The starting design is a 90-residue helical minibinder, and its target is a DUF3109 family protein from Bacteroidota.

Target sequence: MILFKDKLLSEAIFKEHFVCDLSACNGKCCVEGDTGAPLEPFELAELENVLDAVRPYLSEAHQEVLDVNGPFTLDEDDGVFKTTLHGSKHCVFAIEKSGVTLCGIEEAHNDKKVTFRKPISCHLYPIRITKLNDTEALNYEEWEICKAACALGEKLKTPVYAFVKDALVRKYGEEFFDELEQLAEYLNNEKS

Starting design: NRFALTEANLNEIARRIEAGETAQQLYDYMQSLRRKYRIAKDSEDGLYLRAMMVMLRRMIRAGRESAREMRMVRHLMGEWQEDWRRDMAQ

Predicted complex (target, then binder):
């Protein structure tokens, strides 16, 4: 772990490679998790505000779950709000297009129907944030369903932190990312 | 420092929740606080108020109270109070 600007960073974020490959994994991350996507408190109102625009993208089954259970729930095991699941596995916002699972919120965003893109936790993946006392730890999650993404990242020479640049900028700002890149350059040169 | 509302303001919201005020009563009170103190939507107080008021509005529209959604409101209230105290301790 590296201490950087009040955050603890896994070295894997700089050393490991990752580029999402939907052609190989078919978007399984939205349907293979044990829980919904973690949400920050500010995202609860944002989710509620986009429901009308996102709803038409969802299947009738997911619309029914959304109507009955709402877009999020409180996971009492860890005290974290999470997106609602259909059938204990499928994020309520997951949709299927041509055999690939996509986020219905992101699809509405891409169609310019909403300004909220997707939960920040989904945008940061494979980076996972763990809250510690008065700091945060940024870890890299190795998940079997994303093995092809690791292989593609290695082929394209794309480190994890570079792959999720837009999400890191969204979460922590451009100045944070620019300094993170400088740290990454420093670490890469240490091997000489 | 990050909060425009005082500890007394937060304690009054918590008291009303624990006193069992209806979703409509709580919503109206929180809205009155937003207006009185001109709470910005993207401030720390504004984010907590918006999140809690979303859940209250769902209960108002449904025409009934929900124990599930009130647990979420109480959870957010606790997080808000804890964040407030933590900020003041620094």
């Amino acid at each position: 772990m590296i201490l950087f600007k009040d955050k603890l960073l896994s070295e894997a974020i700089f050393k490991e490679h990752f580029v999402c490959d939907l052609s190989a994994c078919n978007g399984k991350c939205c349907v293979e998790g044990d829980t919904g996507a973690p949400l920050e408190p500010f995202e609860l109102a944002e989710l509620e505000n986009v429901l009308d625009a996102v709803r038409p993208y969802l299947s009738e089954a997911h619309q029914e779950v959304l109507d009955v259970n709402g877009p999020f729930t409180l996971d009492e095991d860890d005290g974290v709000f999470k997106t609602t699941l259909h059938g204990s596995k499928h994020c309520v916002f997951a949709i299927e297009k041509s055999g690939v699972t996509l986020c219905g919120i992101e699809e509405a965003h891409n169609d310019k129907k909403v300004t909220f893109r997707k939960p920040i936790s989904c945008h940061l993946y494979p980076i996972r944030i763990t809250k510690l006392n008065d700091t945060e730890a940024l870890n890299y999650e190795e998940w079997e369903i994303c093995k092809a993404a690791c292989a593609l990242g290695e082929k394209l020479k794309t480190p994890v932190y570079a792959f999720v640049k837009d999400a890191l900028v969204r979460k922590y700002g451009e100045e944070f990312f620019d300094e993170l890149e400088q740290l990454a350059e420093y670490l890469n040169n240490e091997k000489s | 420092n990050r909060f425009a509302l005082t500890e007394a303001n937060l304690n009054e919201i918590a008291r009303r929740i624990e006193a069992g005020e209806t979703a409509q009563q709580l919503y109206d009170y929180m809205q009155s606080l937003r207006r009185k103190y001109r709470i910005a939507k993207d401030s720390e107080d504004g984010l907590y108020l918006r999140a809690m008021m979303v859940m209250l509005r769902r209960m108002i529209r449904a025409g009934r109270e929900s124990a599930r959604e009130m647990r979420m409101v109480r959870h957010l209230m606790g997080e808000w109070q804890e964040d407030w105290r933590r900020d003041m301790a620094q």

All structures and outcomes here are computed rather than measured, so real binding may differ.

The binder sits on the target with its third and fourth helices. From helix 3, Leu47, Ala51 and Met55 cover the target's Phe42, Leu44, Phe72 and Phe81, while Arg50 and Val54 lie against its Ala45 and Arg58 forms a salt bridge with its Glu48. From helix 4, Met72, His75 and Leu76 gather around the target's Phe81, Arg68 hydrogen-bonds to its Thr73 and nearby backbone, and Arg71 pairs with its Glu76. Each variant is compared with the parent, the best design so far.

Does E18D, at a helix 1 glutamate with no lasting target contact, do anything to binding at all? Yes, it is predicted to strengthen it, and the edit is kept. Asp18 stays clear of the target too. A salt bridge appears between binder Arg50 and target Glu46, but the contacts do not explain how this distant edit would bring that about.

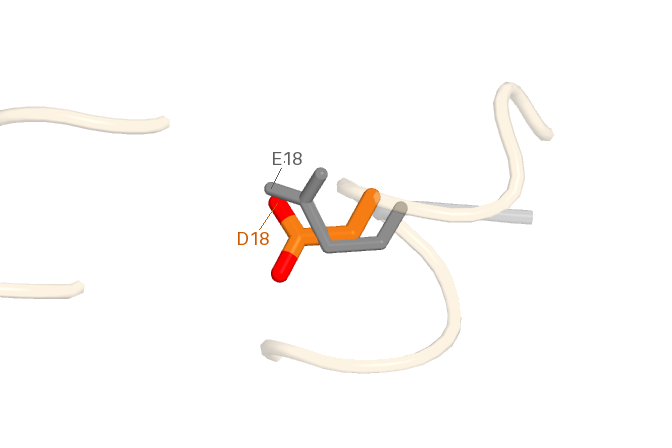
E18D, with the old side chain gray and the new one orange; target residues, blue in close-ups, are too distant to appear. Here and below, any dashes link polar atoms that lie close in one sampled model; the text follows the consensus of the predictions, so the two can differ.

Any binding benefit from E79M, where the helix 4 glutamate only grazes the target's Pro41, Gly79 and Phe81? Yes, a large predicted benefit, and this variant becomes the parent. Met79 settles against target Pro41 and Phe81, and binder Leu76 regains contact with target Leu44. A flexible nonpolar chain probably suits these rings better than a carboxylate, which is costly to take out of water.

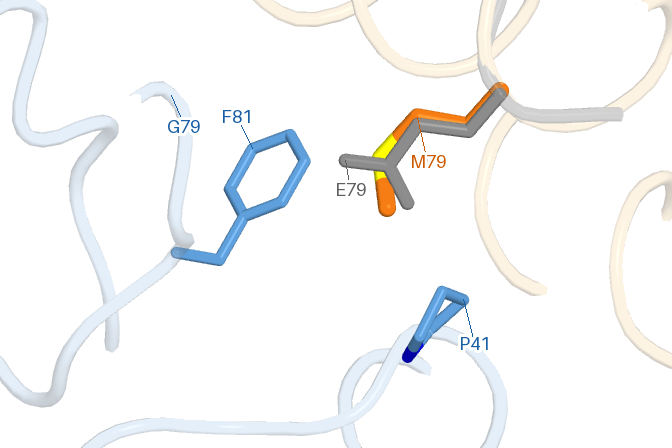
E79M beside the target's Pro41, Gly79 and Phe81.

A quick check on L76N, which replaces the helix 4 leucine nestled among the target's Pro41, Leu44 and Phe81: gain, loss, or wash? A large predicted loss, so Leu76 stays. The variant cannot be placed reliably on the target, leaving its contacts unknown. Polar asparagine is likely a poor match for this hydrophobic patch.

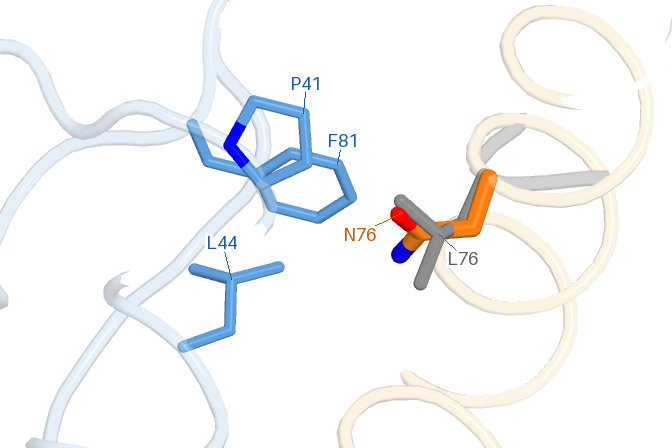
L76N laid onto the parent's pose, with target Pro41, Leu44 and Phe81.

Is A51V, at the helix 3 alanine resting on the target's Leu44, expected to increase affinity? No, a decrease is expected, and the edit is dropped. Val51 reaches target Leu44, Ala45 and Phe72, but binder Tyr48 and Leu76 lose target Pro41, and binder Arg50 loses target Ala45. The added bulk seems to prop the surfaces apart at its neighbors' expense.

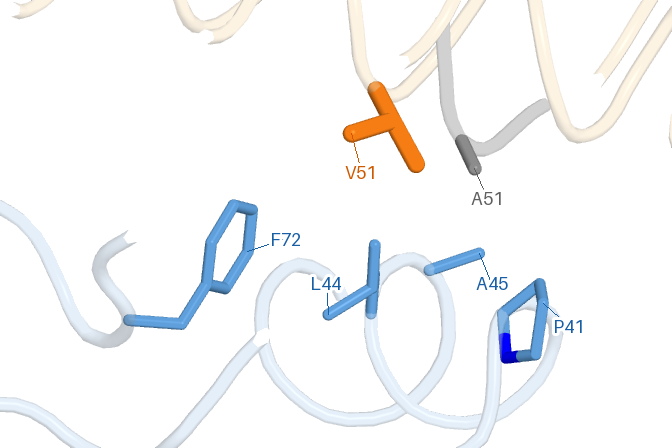
A51V among the target's Pro41, Leu44, Ala45 and Phe72.

Is the binder worse than the parent after A51E, at that same alanine against the target's Leu44? Yes, it is predicted to bind far worse, and the parent stands. No dependable binding arrangement emerges. Glutamate presumably brings both excess size and a buried charge to a tight, nonpolar spot.

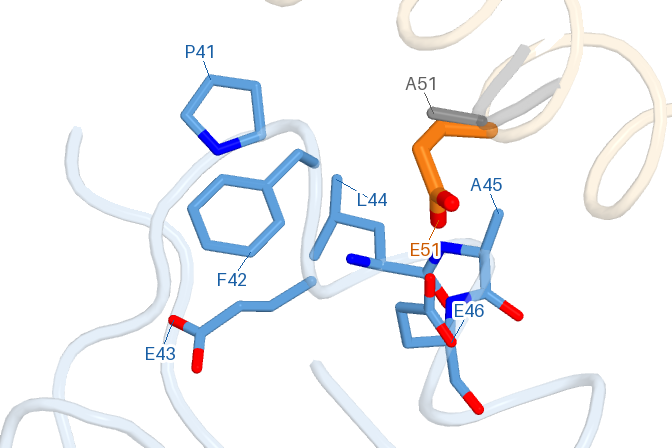
A51E laid onto the parent's pose, with target residues Pro41 through Glu46.

Does Y48W, at the helix 3 tyrosine leaning on the target's Pro41, change binding at all? Not really: it is predicted to be neutral, and Tyr48 remains. Trp48 holds target Pro41 and adds Phe42, while binder Ala51 loses target Leu44. The larger ring may simply trade one contact for another.

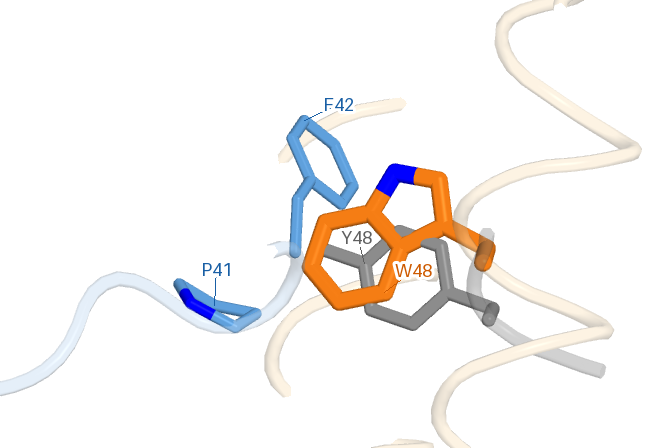
Y48W next to the target's Pro41 and Phe42.

Any benefit from A51G, which removes the methyl group touching the target's Leu44? Yes, a predicted benefit, and the edit is carried forward. Gly51 only brushes target Leu44 and Ala45, and binder Met72 loses target Leu74, so extra contact is not the explanation. Taken with valine and glutamate, this suggests that minimal bulk lets the helix seat more comfortably, despite glycine's usual cost to helix stability.

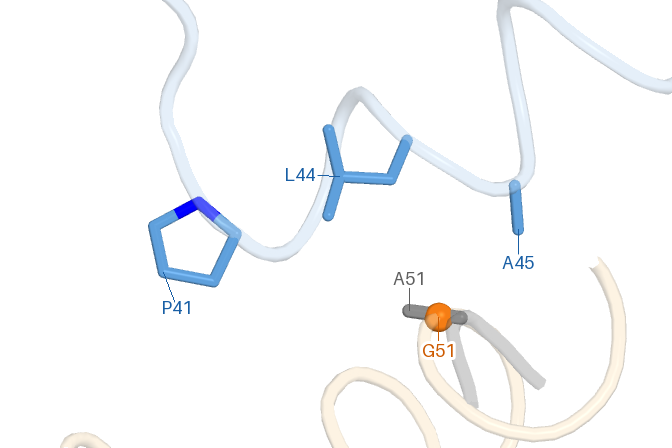
A51G facing the target's Pro41, Leu44 and Ala45.

What about R58M, at the helix 3 arginine lying against the target's Glu48: gain, loss, or wash? A large loss in predicted binding, so Arg58 stays. Met58 finds no stable partner, although binder Val54 gains contact with target Phe72. Methionine offers length without charge, which suggests that attraction to the target's glutamate matters.

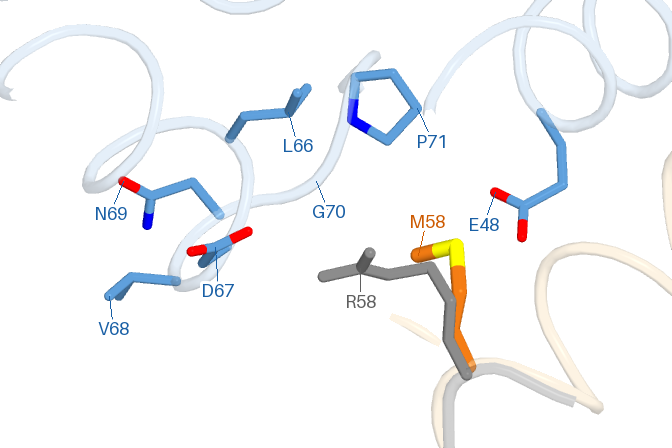
R58M with the target's Glu48 and its stretch from Leu66 to Pro71.

Is R58S, replacing the same arginine alongside the target's Glu48, expected to raise affinity? No, a steep drop is expected, and the parent is unchanged. The binder's position on the target becomes uncertain. Serine has neither arginine's reach nor its charge, and the charge, missing from both replacements, is the likelier common cause.

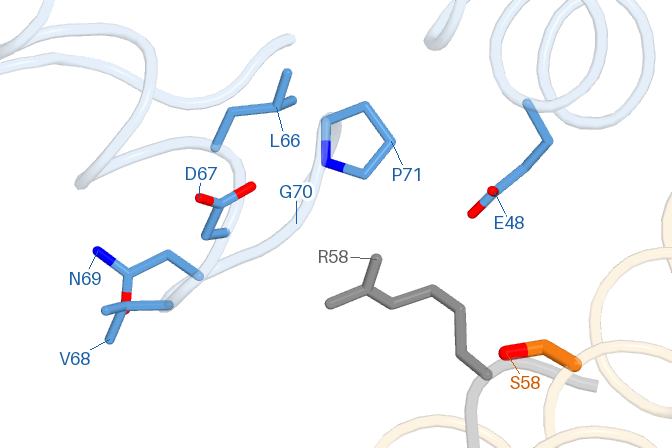
R58S with target Glu48 and residues Leu66 through Pro71.

Is the binder worse than the parent after M55V, at the helix 3 methionine pressed against the target's Phe72? Yes, it is modelled as binding worse, so Met55 is retained. Val55 still meets target Phe72, but binder Met79 loses target Phe81. A short, branched side chain may fill this space less well and disturb nearby packing.

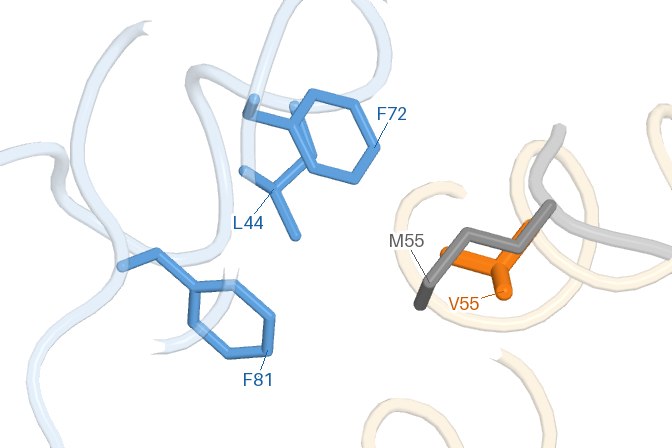
M55V near the target's Leu44, Phe72 and Phe81.

Does L76K, at the leucine contacting the target's Pro41, Leu44 and Phe81, do anything to binding? Yes, it is predicted to weaken it greatly, and the edit is discarded. There is no trustworthy pose to read contacts from. As with asparagine, the likely trouble is a water-loving group in a hydrophobic site, this time fully charged.

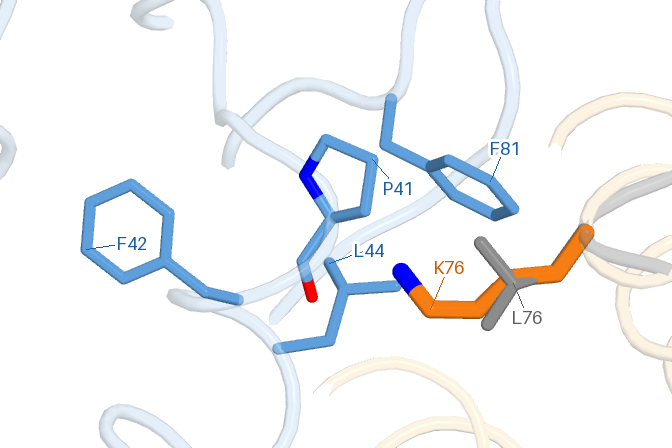
L76K laid onto the parent's pose, with target Pro41, Phe42, Leu44 and Phe81.

Any binding benefit from L47I, at the helix 3 leucine that meets the target's Phe42? Yes, a benefit is predicted, and this variant becomes the parent. Ile47 keeps target Phe42 and also touches Pro41. Size and chemistry hardly change, so the relocated branch probably fits the two adjacent rings better.

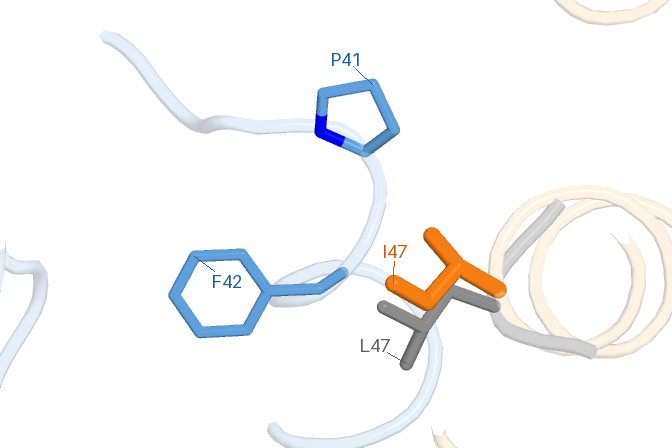
L47I against the target's Pro41 and Phe42.

A quick check on R64K, at a binder loop arginine with no persistent target contact: gain, loss, or wash? A predicted wash, and the edit is not kept. Lys64 does not engage the target either. Binder Arg68 gains a hydrogen bond to the backbone of target Asn69, and binder Met72 regains target Leu74, with no evident payoff. Conserving the charge away from the interface plausibly changes little.

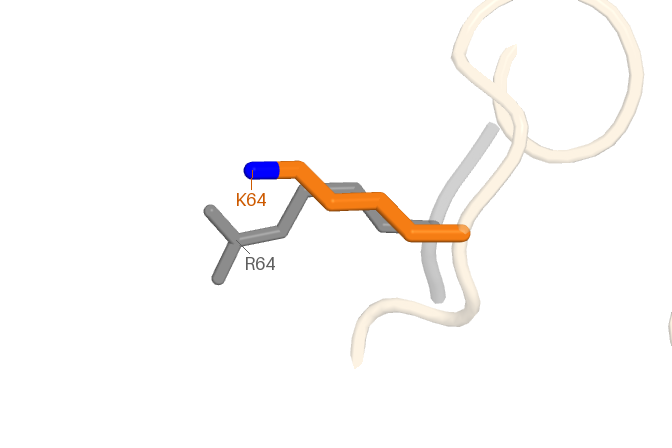
R64K, with no target residue near enough to be drawn.

Is Y48I, replacing the tyrosine that rests on the target's Pro41, expected to increase affinity? No, a decrease is expected, so Tyr48 stays. Ile48 makes no consistent target contact, binder Leu76 loses target Leu44, and binder Met79 loses target Phe81. Since tryptophan is tolerated, the position seems to need an aromatic ring's reach and flat face to meet the proline.

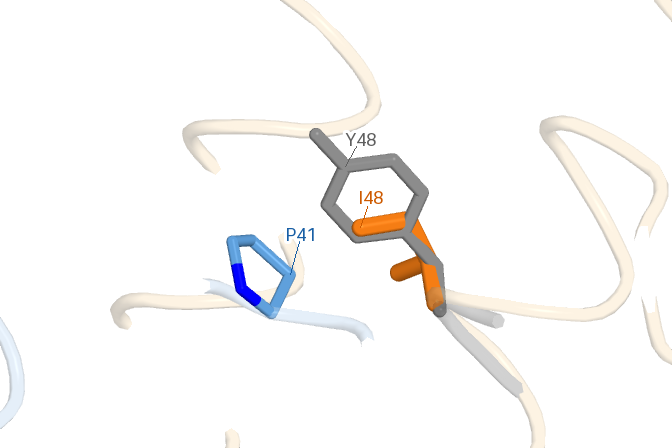
Y48I near the target's Pro41.

Is the binder worse than the parent after R50D, at the helix 3 arginine lying on the target's Ala45? No, it is predicted to bind about the same, and the parent keeps Arg50. Asp50 only skims target Ala45. Tolerance of a charge reversal suggests that this position contributes little.

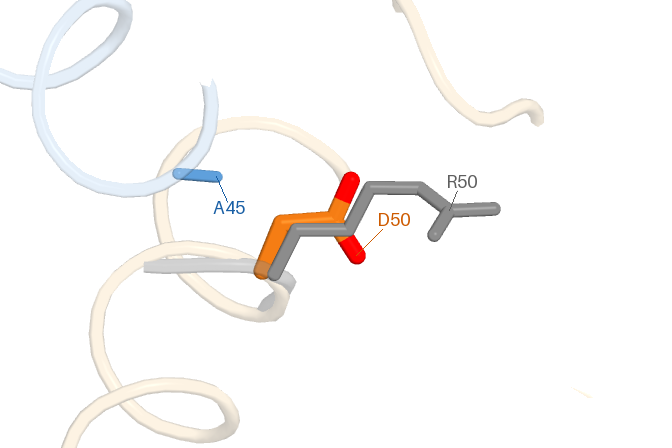
R50D beside the target's Ala45.

Does L76K affect binding now that the parent carries Ile47, with Leu76 still touching the target's Pro41, Leu44 and Phe81? Yes, predicted binding is again far weaker, and Leu76 is kept. Once more the complex has no reliable arrangement. The added packing on helix 3 apparently cannot offset a charge in this patch.

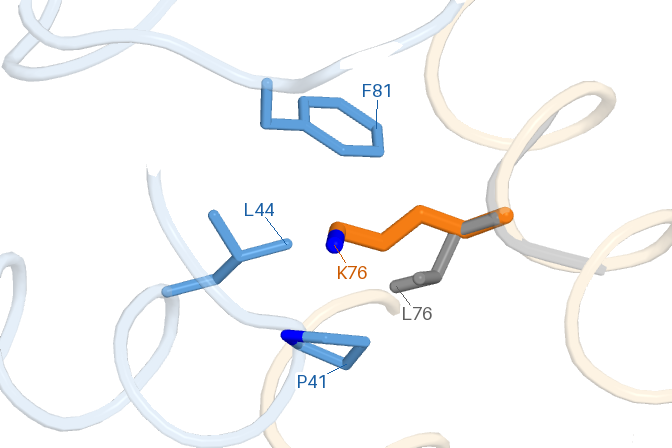
L76K laid onto the parent's pose, with target Pro41, Leu44 and Phe81.

The best design overall is E18D+L47I+A51G+E79M. It is predicted to bind far better than the start, and its interface is modelled with confidence.

Final design: NRFALTEANLNEIARRIDAGETAQQLYDYMQSLRRKYRIAKDSEDGIYLRGMMVMLRRMIRAGRESAREMRMVRHLMGMWQEDWRRDMAQ

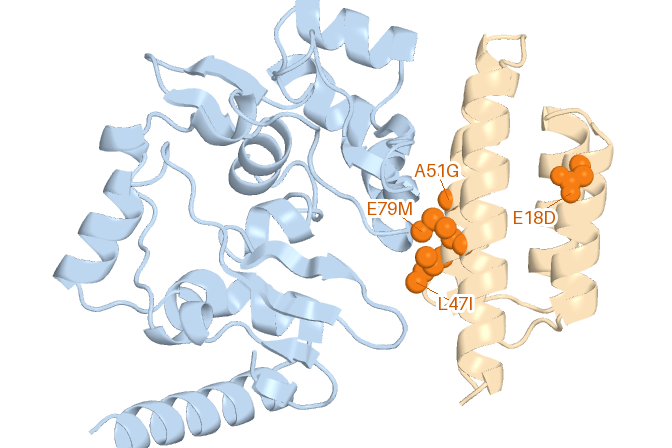
The whole final complex, with the target pale blue, the binder pale orange and the side chains that differ from the start as orange spheres.

So what does this target want from a binder? The predictions favor nonpolar cover for its Pro41, Phe42, Leu44, Phe72 and Phe81. On the binder, that means leucine at 76, methionine at 79 and 55, isoleucine at 47 and an aromatic ring at 48, with glycine at 51 where room seems scarce. They also favor binder Arg58 opposite target Glu48 and, for unclear reasons, binder Asp18. The binder's Val54, Met72 and His75 add packing, and its Arg68 and Arg71 add polar links, though no variant tests them. Binder positions 50 and 64 tolerate the edits tried. The predictions argue against polar or charged residues at 76, added bulk at 51, short branched replacements at 48 and 55, and giving up the positive charge at 58.